# Designing a minibinder for cytochrome c

The target was cytochrome c from Betaproteobacteria.

Target sequence: MKKLLILLSLVSICTLANAADEPSPAALAGSNGCLICHNASQKLVGPAFKAIAEKYQGQADAQKTLVNKVRNGGAGSWGKIPMPAHPEATEAHLNTIVAWILKGSPS

Starting binder sequence: SEREEVLREFGLAPRQRREVIKRLYELSEEEAEYIEDVFEEVRELKRERGLSNEEVRRILDYLFGGYPLSERAKEAARKAKEYLLSNP

Predicted structure:
Amino acid sequence: MKKLLILLSLVSICTLANAADEPSPAALAGSNGCLICHNASQKLVGPAFKAIAEKYQGQADAQKTLVNKVRNGGAGSWGKIPMPAHPEATEAHLNTIVAWILKGSPS
Amino acid sequence: SEREEVLREFGLAPRQRREVIKRLYELSEEEAEYIEDVFEEVRELKRERGLSNEEVRRILDYLFGGYPLSERAKEAARKAKEYLLSNP
Repeated sequence: MKKLLILLSLVSICTLANAADEPSPAALAGSNGCLICHNASQKLVGPAFKAIAEKYQGQADAQKTLVNKVRNGGAGSWGKIPMPAHPEATEAHLNTIVAWILKGSPS
Repeated sequence: SEREEVLREFGLAPRQRREVIKRLYELSEEEAEYIEDVFEEVRELKRERGLSNEEVRRILDYLFGGYPLSERAKEAARKAKEYLLSNP
């Protein structure tokens, strides 16, 4: 009887811990290398995230367009230096990062 | 010395620098343009924004590592990085 109660307690603890550890969109941007060349409010090598959100405001295809740009890389939209491709970033992570950028990269 | 070579090659004005590195490293027009554009952008950012050498190193490793460069162009990029990390 006491061994069964201990097993149930351990399972509950593991379940709660897993649900609490989802990374923020900002943390995903950091771990995927975005913050090397971007930040929220000032241009660095790449445009500020707020400038990106402003450019794509009201465009229905913005999400898909930006996910494709981040995955494949490219030049010409913002300056002379192309953004490198990110073939190792997951679709789920790119969708989360881009949605966060389009909302204005809230803290 | 290698330090003296780097200063001579990358301490030039931008148009002269691009032409010298293109010839010296036998680069394509595309490679020479890319290396020069990255060099000048990072040089200006370091001066204007006060980027640390660690920030400069991360930017350069990301940009030069993520672009298809020939072995000759990788050598030019390495020296460009050396110049930018050695000068305030």

All structures and binding outcomes described here were computed, so however believable, they remain unmeasured predictions.

## Candidate 1: E33D, Y62R, Y67F

With E33D, Y62R and Y67F, the binder was superior to the starting design by the score. In binder helix 4, Y62 had rested against target I36, C37, P84 and H86 and hydrogen-bonded to H86. Arginine kept that bond and the P84 contact, and added a hydrogen bond to the target's A85 backbone, which may explain the gain. Binder loop residue 67 still met target P82 without its hydroxyl, while position 33 made no lasting contact. All three mutations entered the baseline, the best design so far.

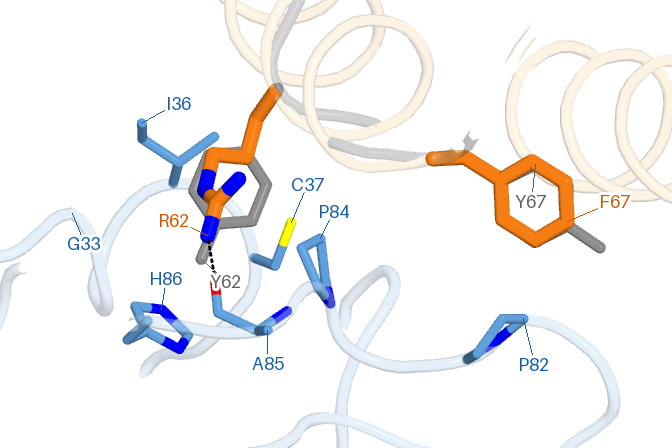
Y62R and Y67F near target P82, P84, A85 and H86, with old side chains gray, new ones orange and target residues blue. In every panel, a dashed line is a polar contact in that particular model; only those that persist from model to model count as bonds in the text.

## Candidate 2: I59Y, G66S

The pair I59Y and G66S was far inferior to the baseline by the score, and no reliable complex was predicted. In binder helix 4, I59 had nestled against target I36 and V45, and G66 had grazed target P84. Tyrosine may have been too bulky for that hydrophobic patch, or serine may have crowded the proline.

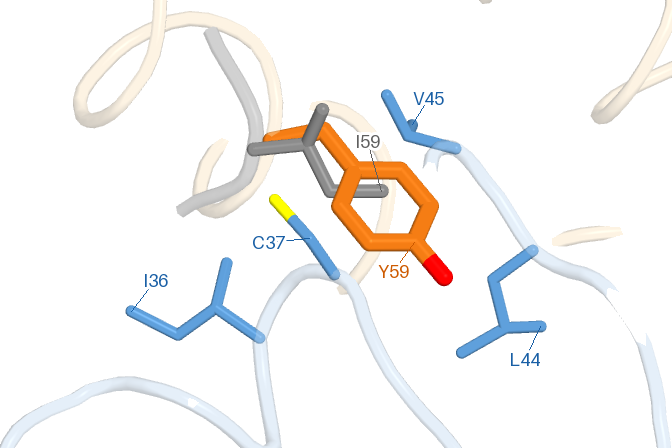
I59Y beside target I36, C37, L44 and V45.

## Candidate 3: E41L, G66L

Combining E41L with G66L also gave a far inferior score and left the binding mode uncertain. E41, in binder helix 3, had formed a salt bridge with target K43 and leaned on target I81. Leucine could not supply that charge, and a second leucine at binder position 66 may have lacked room near target P84.

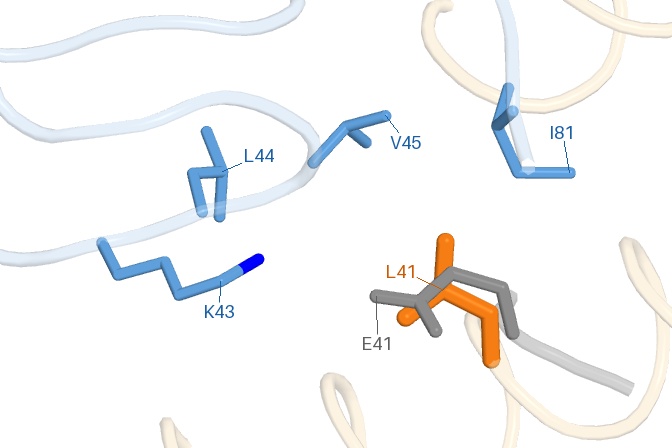
E41L beside target K43, L44, V45 and I81.

## Candidate 4: R62Y, L63N, G66L

R62Y, L63N and G66L together were far inferior by the score, with no dependable placement on the target. In binder helix 4, L63 had covered target V45, I81 and P84, a nonpolar surface that polar asparagine would be expected to suit poorly. The loss of arginine at 62 and the added bulk at 66 could also have contributed.

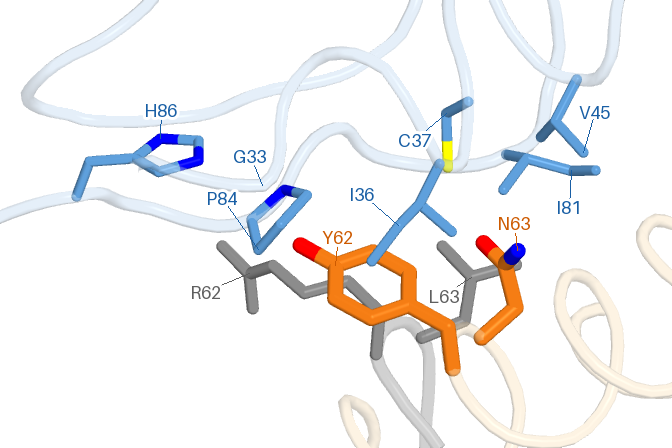
R62Y and L63N near target I36, V45, I81, P84 and H86.

## Candidate 5: Y34F, E55Q

The candidate carrying Y34F and E55Q was superior by the score. In binder helix 3, phenylalanine lay against target P82 as tyrosine had, suggesting that the ring was enough. Position 55, in helix 4, had no persistent contact in either form. Elsewhere, binder R49 gained a hydrogen bond to target Q42, and binder F67 reached target M83 and P84, perhaps through a closer fit. Both mutations joined the baseline.

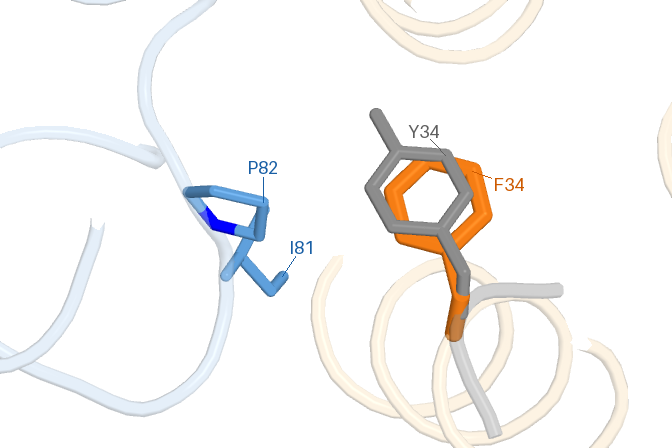
Y34F beside target I81 and P82.

## Candidate 6: L51F, F67I

Two binder loop mutations, L51F and F67I, proved inferior by the score. L51 had sat against target L44, which phenylalanine only brushed, and I67 retained target P82 and P84 but lost M83. Binder L45 also left target L44 and V45, and binder R49 lost its bond to target Q42. New contacts from binder D37 to target I81 and binder E41 to target V45 apparently did not compensate.

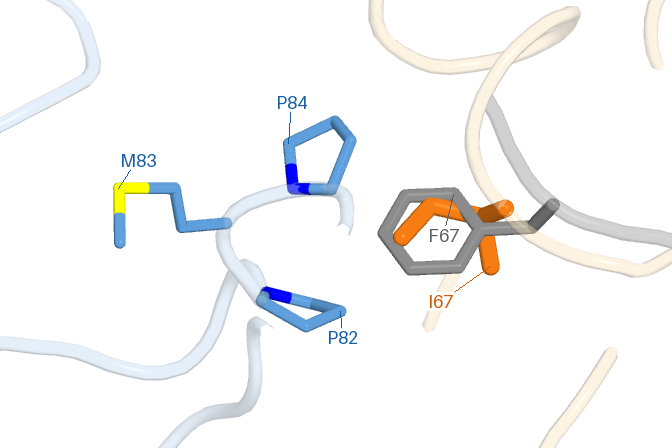
F67I beside target P82, M83 and P84.

## Candidate 7: L7E, E26G, E36I

By the score, L7E, E26G and E36I made a superior candidate. These binder positions lay in helix 1, a loop and helix 3, respectively, and none touched the target consistently before or after. The contacts therefore did not explain the result, though an effect on the binder's own fold was possible. All three were carried into the baseline.

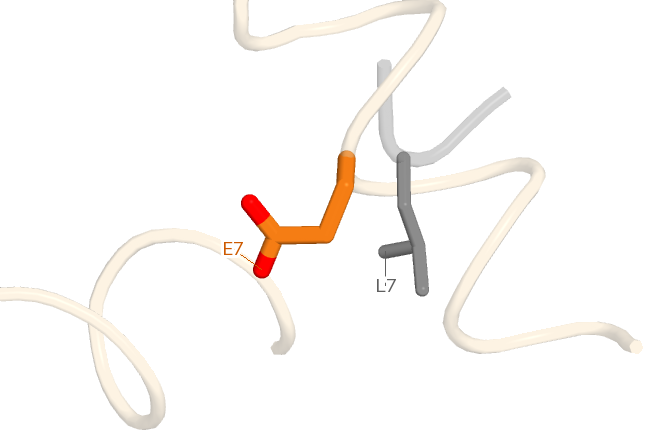
L7E, with no target residue close enough to be drawn.

## Candidate 8: R62I, G66P, F67Q

Introducing R62I, G66P and F67Q produced a far inferior score. Binder I62 touched target I36 and P84 but could not reproduce arginine's hydrogen bonds, and Q67 gave up the ring's contacts with target P82 and P84. Although P66 met target P84, proline may have distorted helix 4. Consistent with this, binder R58 and I59 lost target I36, and binder L63 lost target P84.

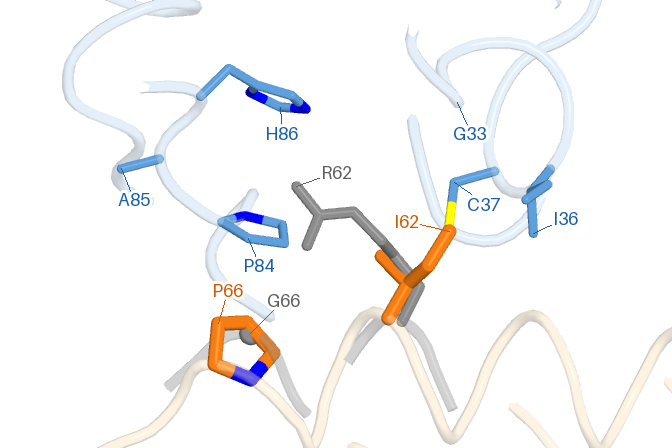
R62I and G66P near target I36, P84, A85 and H86.

## Candidate 9: E41D, L51V, R62Q

The set E41D, L51V and R62Q was inferior by the score. Binder D41 kept its charge and its contact with target I81 but lost the K43 salt bridge, probably for lack of reach. The smaller V51 no longer held target L44. Q62 abandoned target P84, A85 and H86 for I36 and a hydrogen bond to the G33 backbone. Binder Q55 newly bonded to the target's I36 backbone and binder I59 met target C37, seemingly too little to offset the losses.

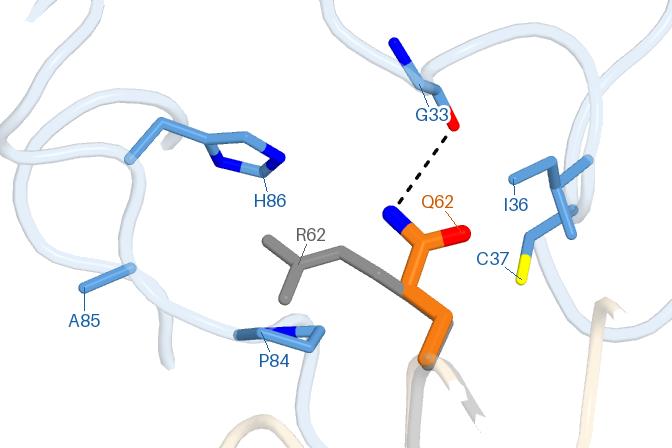
R62Q among target G33, I36, C37, P84, A85 and H86.

## Candidate 10: D37E, I59A, L63A

With D37E, I59A and L63A, the score was far inferior and the complex could not be modelled with confidence. D37, in binder helix 3, had lain against target K80, and glutamate preserved its charge. The likelier cause was the pair of alanines, which removed most of the hydrophobic bulk that had covered target I36, V45, I81 and P84.

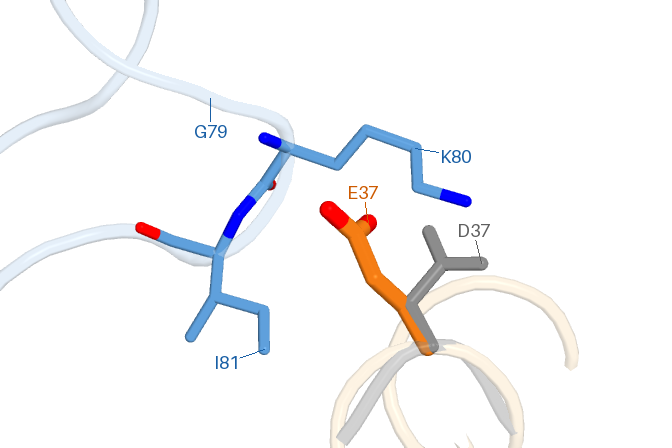
D37E, laid onto the baseline's pose, near target G79, K80 and I81.

## Candidate 11: E30K, R49Q, R62Y

E30K, R49Q and R62Y yielded a candidate inferior by the score. Binder position 30, in helix 3, stayed clear of the target, and Q49 preserved arginine's hydrogen bond to the target's K43 backbone. Y62 spread over target G33, I36, C37 and P84 and bonded to H86, but lacked the A85 backbone bond. That loss may have mattered, as may the altered charges.

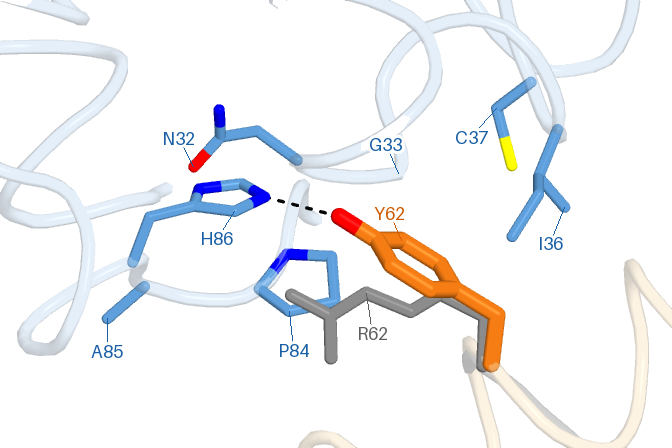
R62Y among target G33, I36, C37, P84, A85 and H86.

## Candidate 12: E9V, R62Y

Pairing E9V with R62Y was likewise inferior by the score. Position 9, in binder helix 1, made no stable contact either way. Tyrosine again touched target I36, C37 and P84 and bonded to H86 without engaging the A85 backbone. This suggested that arginine's polar reach was worth more than broader packing, although E9V could have had its own effect.

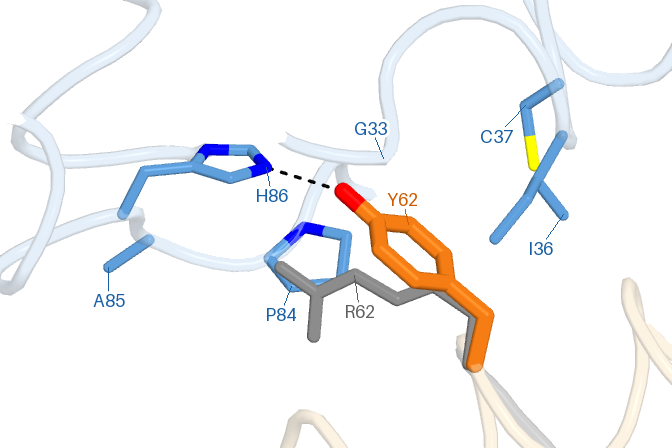
R62Y near target I36, C37, P84, A85 and H86.

## Candidate 13: D37M, I59V

The score placed D37M with I59V as far inferior to the baseline. Binder M37 touched target I81 as well as K80, but removed a negative charge beside that lysine, and the salt bridge from binder E41 to target K43 disappeared. V59 still reached target I36 and V45, though with one carbon fewer it may have filled the space less well.

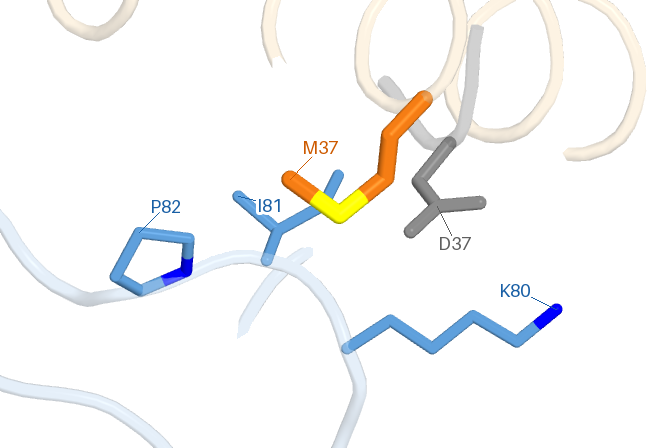
D37M beside target K80, I81 and P82.

## Candidate 14: D37E, E41A, L51S

A candidate with D37E, E41A and L51S came out inferior by the score. Binder E37 kept target K80 and added I81, but A41 lost the salt bridge to target K43 and scarcely reached I81. S51 let go of target L44, and binder L45 lost target V45. The smaller side chains probably loosened the hold on the target's K43–V45 loop.

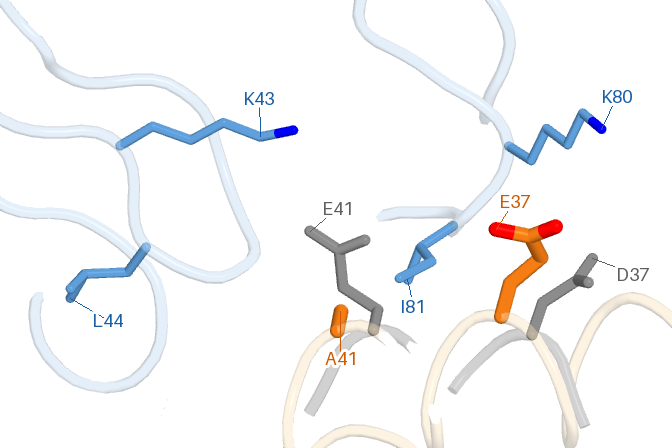
D37E and E41A near target K43, L44, K80 and I81.

## Candidate 15: V20T, A32L, R62Y

V20T, A32L and R62Y were together far inferior by the score. Tyrosine made the same target contacts as in candidate 12, again without the A85 bond, and binder positions 20 and 32 had no regular target partner. The contacts did not account for the larger drop; the mutations in helices 2 and 3 may have disturbed the binder's internal packing.

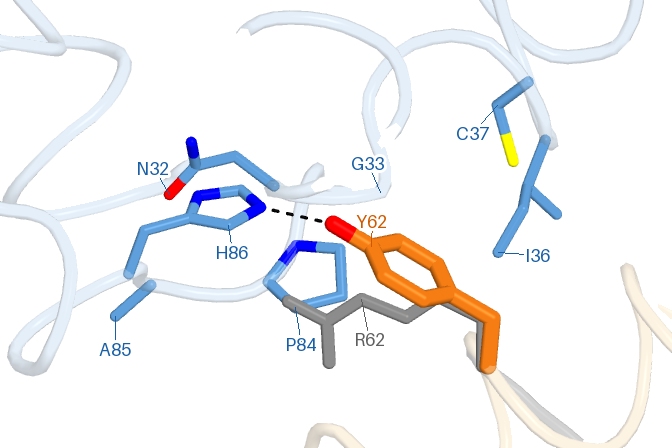
R62Y beside target I36, C37, P84, A85 and H86.

## Candidate 16: F34A, E41M, R58F

For F34A, E41M and R58F, the score was far inferior and no trustworthy arrangement emerged. The mutations removed the binder ring that had covered target P82, the charge that had paired with target K43, and the helix 4 arginine that had rested on target I36. Any of these losses could have been responsible.

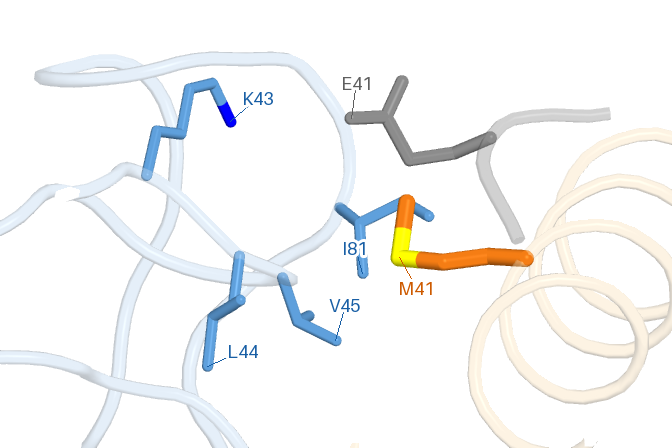
E41M beside target K43, L44, V45 and I81.

## Candidate 17: R49K, I59V, F67K

The combination of R49K, I59V and F67K was far inferior by the score. Binder K49 maintained the bond to the target's K43 backbone, and V59 still met target I36 and V45. However, K67 lost both target P82 and P84, and binder R58 slipped off target I36. Lysine was probably a poor substitute for a ring against prolines, though I59V had also appeared in the far inferior candidate 13.

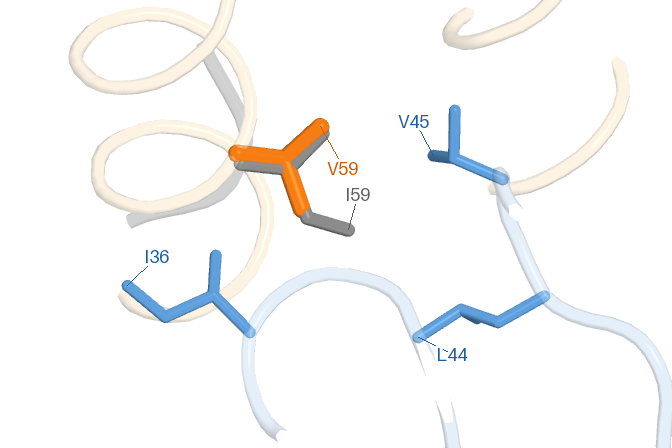
I59V beside target I36, L44 and V45.

## Candidate 18: D37S, R62L

Making D37S and R62L left the binder inferior by the score. The uncharged S37 only skimmed target K80 and I81. L62 lay against target I36 and P84, but its hydrocarbon side chain could not hydrogen-bond to A85 or H86. Both mutations gave up polar chemistry that seemed to suit the target.

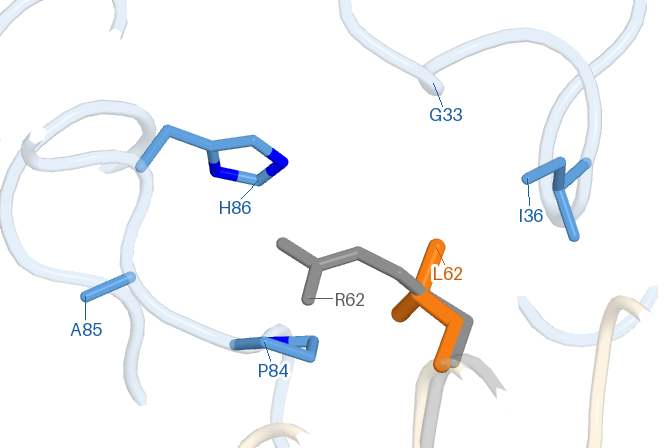
R62L near target I36, P84, A85 and H86.

## Candidate 19: R49F, F67I

R49F with F67I registered as inferior by the score. Binder F49 traded the hydrogen bond to the target's K43 backbone for packing against Q42. I67 still touched target P82 and P84, though perhaps less snugly than a flat ring, and binder R58 lost target I36.

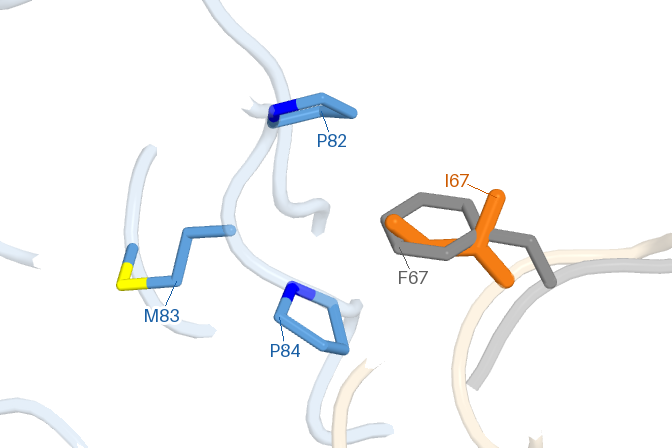
F67I near target P82, M83 and P84.

## The final design

The best design overall was candidate 7, which carried L7E, E26G, E33D, Y34F, E36I, E55Q, Y62R and Y67F. It was far superior to the starting design by the score, and its interface was predicted with confidence.

Final binder sequence: SEREEVEREFGLAPRQRREVIKRLYGLSEEEADFIIDVFEEVRELKRERGLSNEQVRRILDRLFGGFPLSERAKEAARKAKEYLLSNP

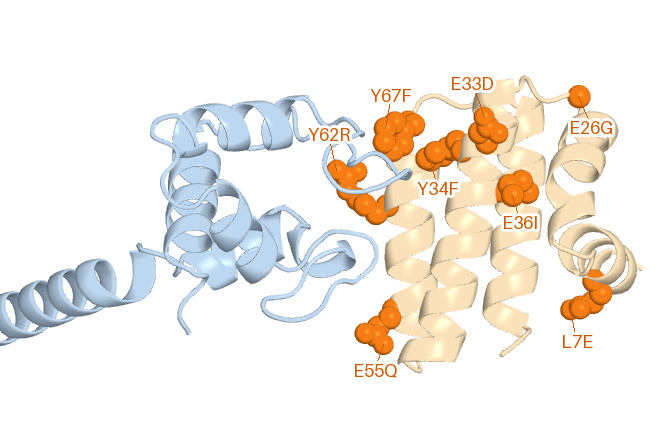
The whole final complex, with the target pale blue, the binder pale orange and side chains that differ from the start as orange spheres.

## What this target wants from a binder

The predictions favored hydrophobic coverage of two target loops and nearby I36, chiefly from binder helices 3 and 4. Phenylalanines at binder positions 34 and 67 covered target P82, with F67 also reaching P84. Binder V38 and L63 met target I81, and L63 also met P84. Binder L45, L51 and I59 covered the target's L44–V45 patch, while I59 and R58 rested on target I36.

The favored polar residues were an aspartate at binder position 37 beside target K80, a glutamate at 41 long enough to pair with target K43, and a hydrogen-bond donor at 49 for the K43 backbone. At 62, the predictions preferred arginine, which bonded to both target A85 and H86.

The predictions argued against shortening or neutralizing binder E41, resizing L51 or I59, making L63 small or polar, and replacing G66 or the rings at 34 and 67. Because every candidate combined mutations, these preferences were inferred from patterns, and no single mutation's effect was isolated.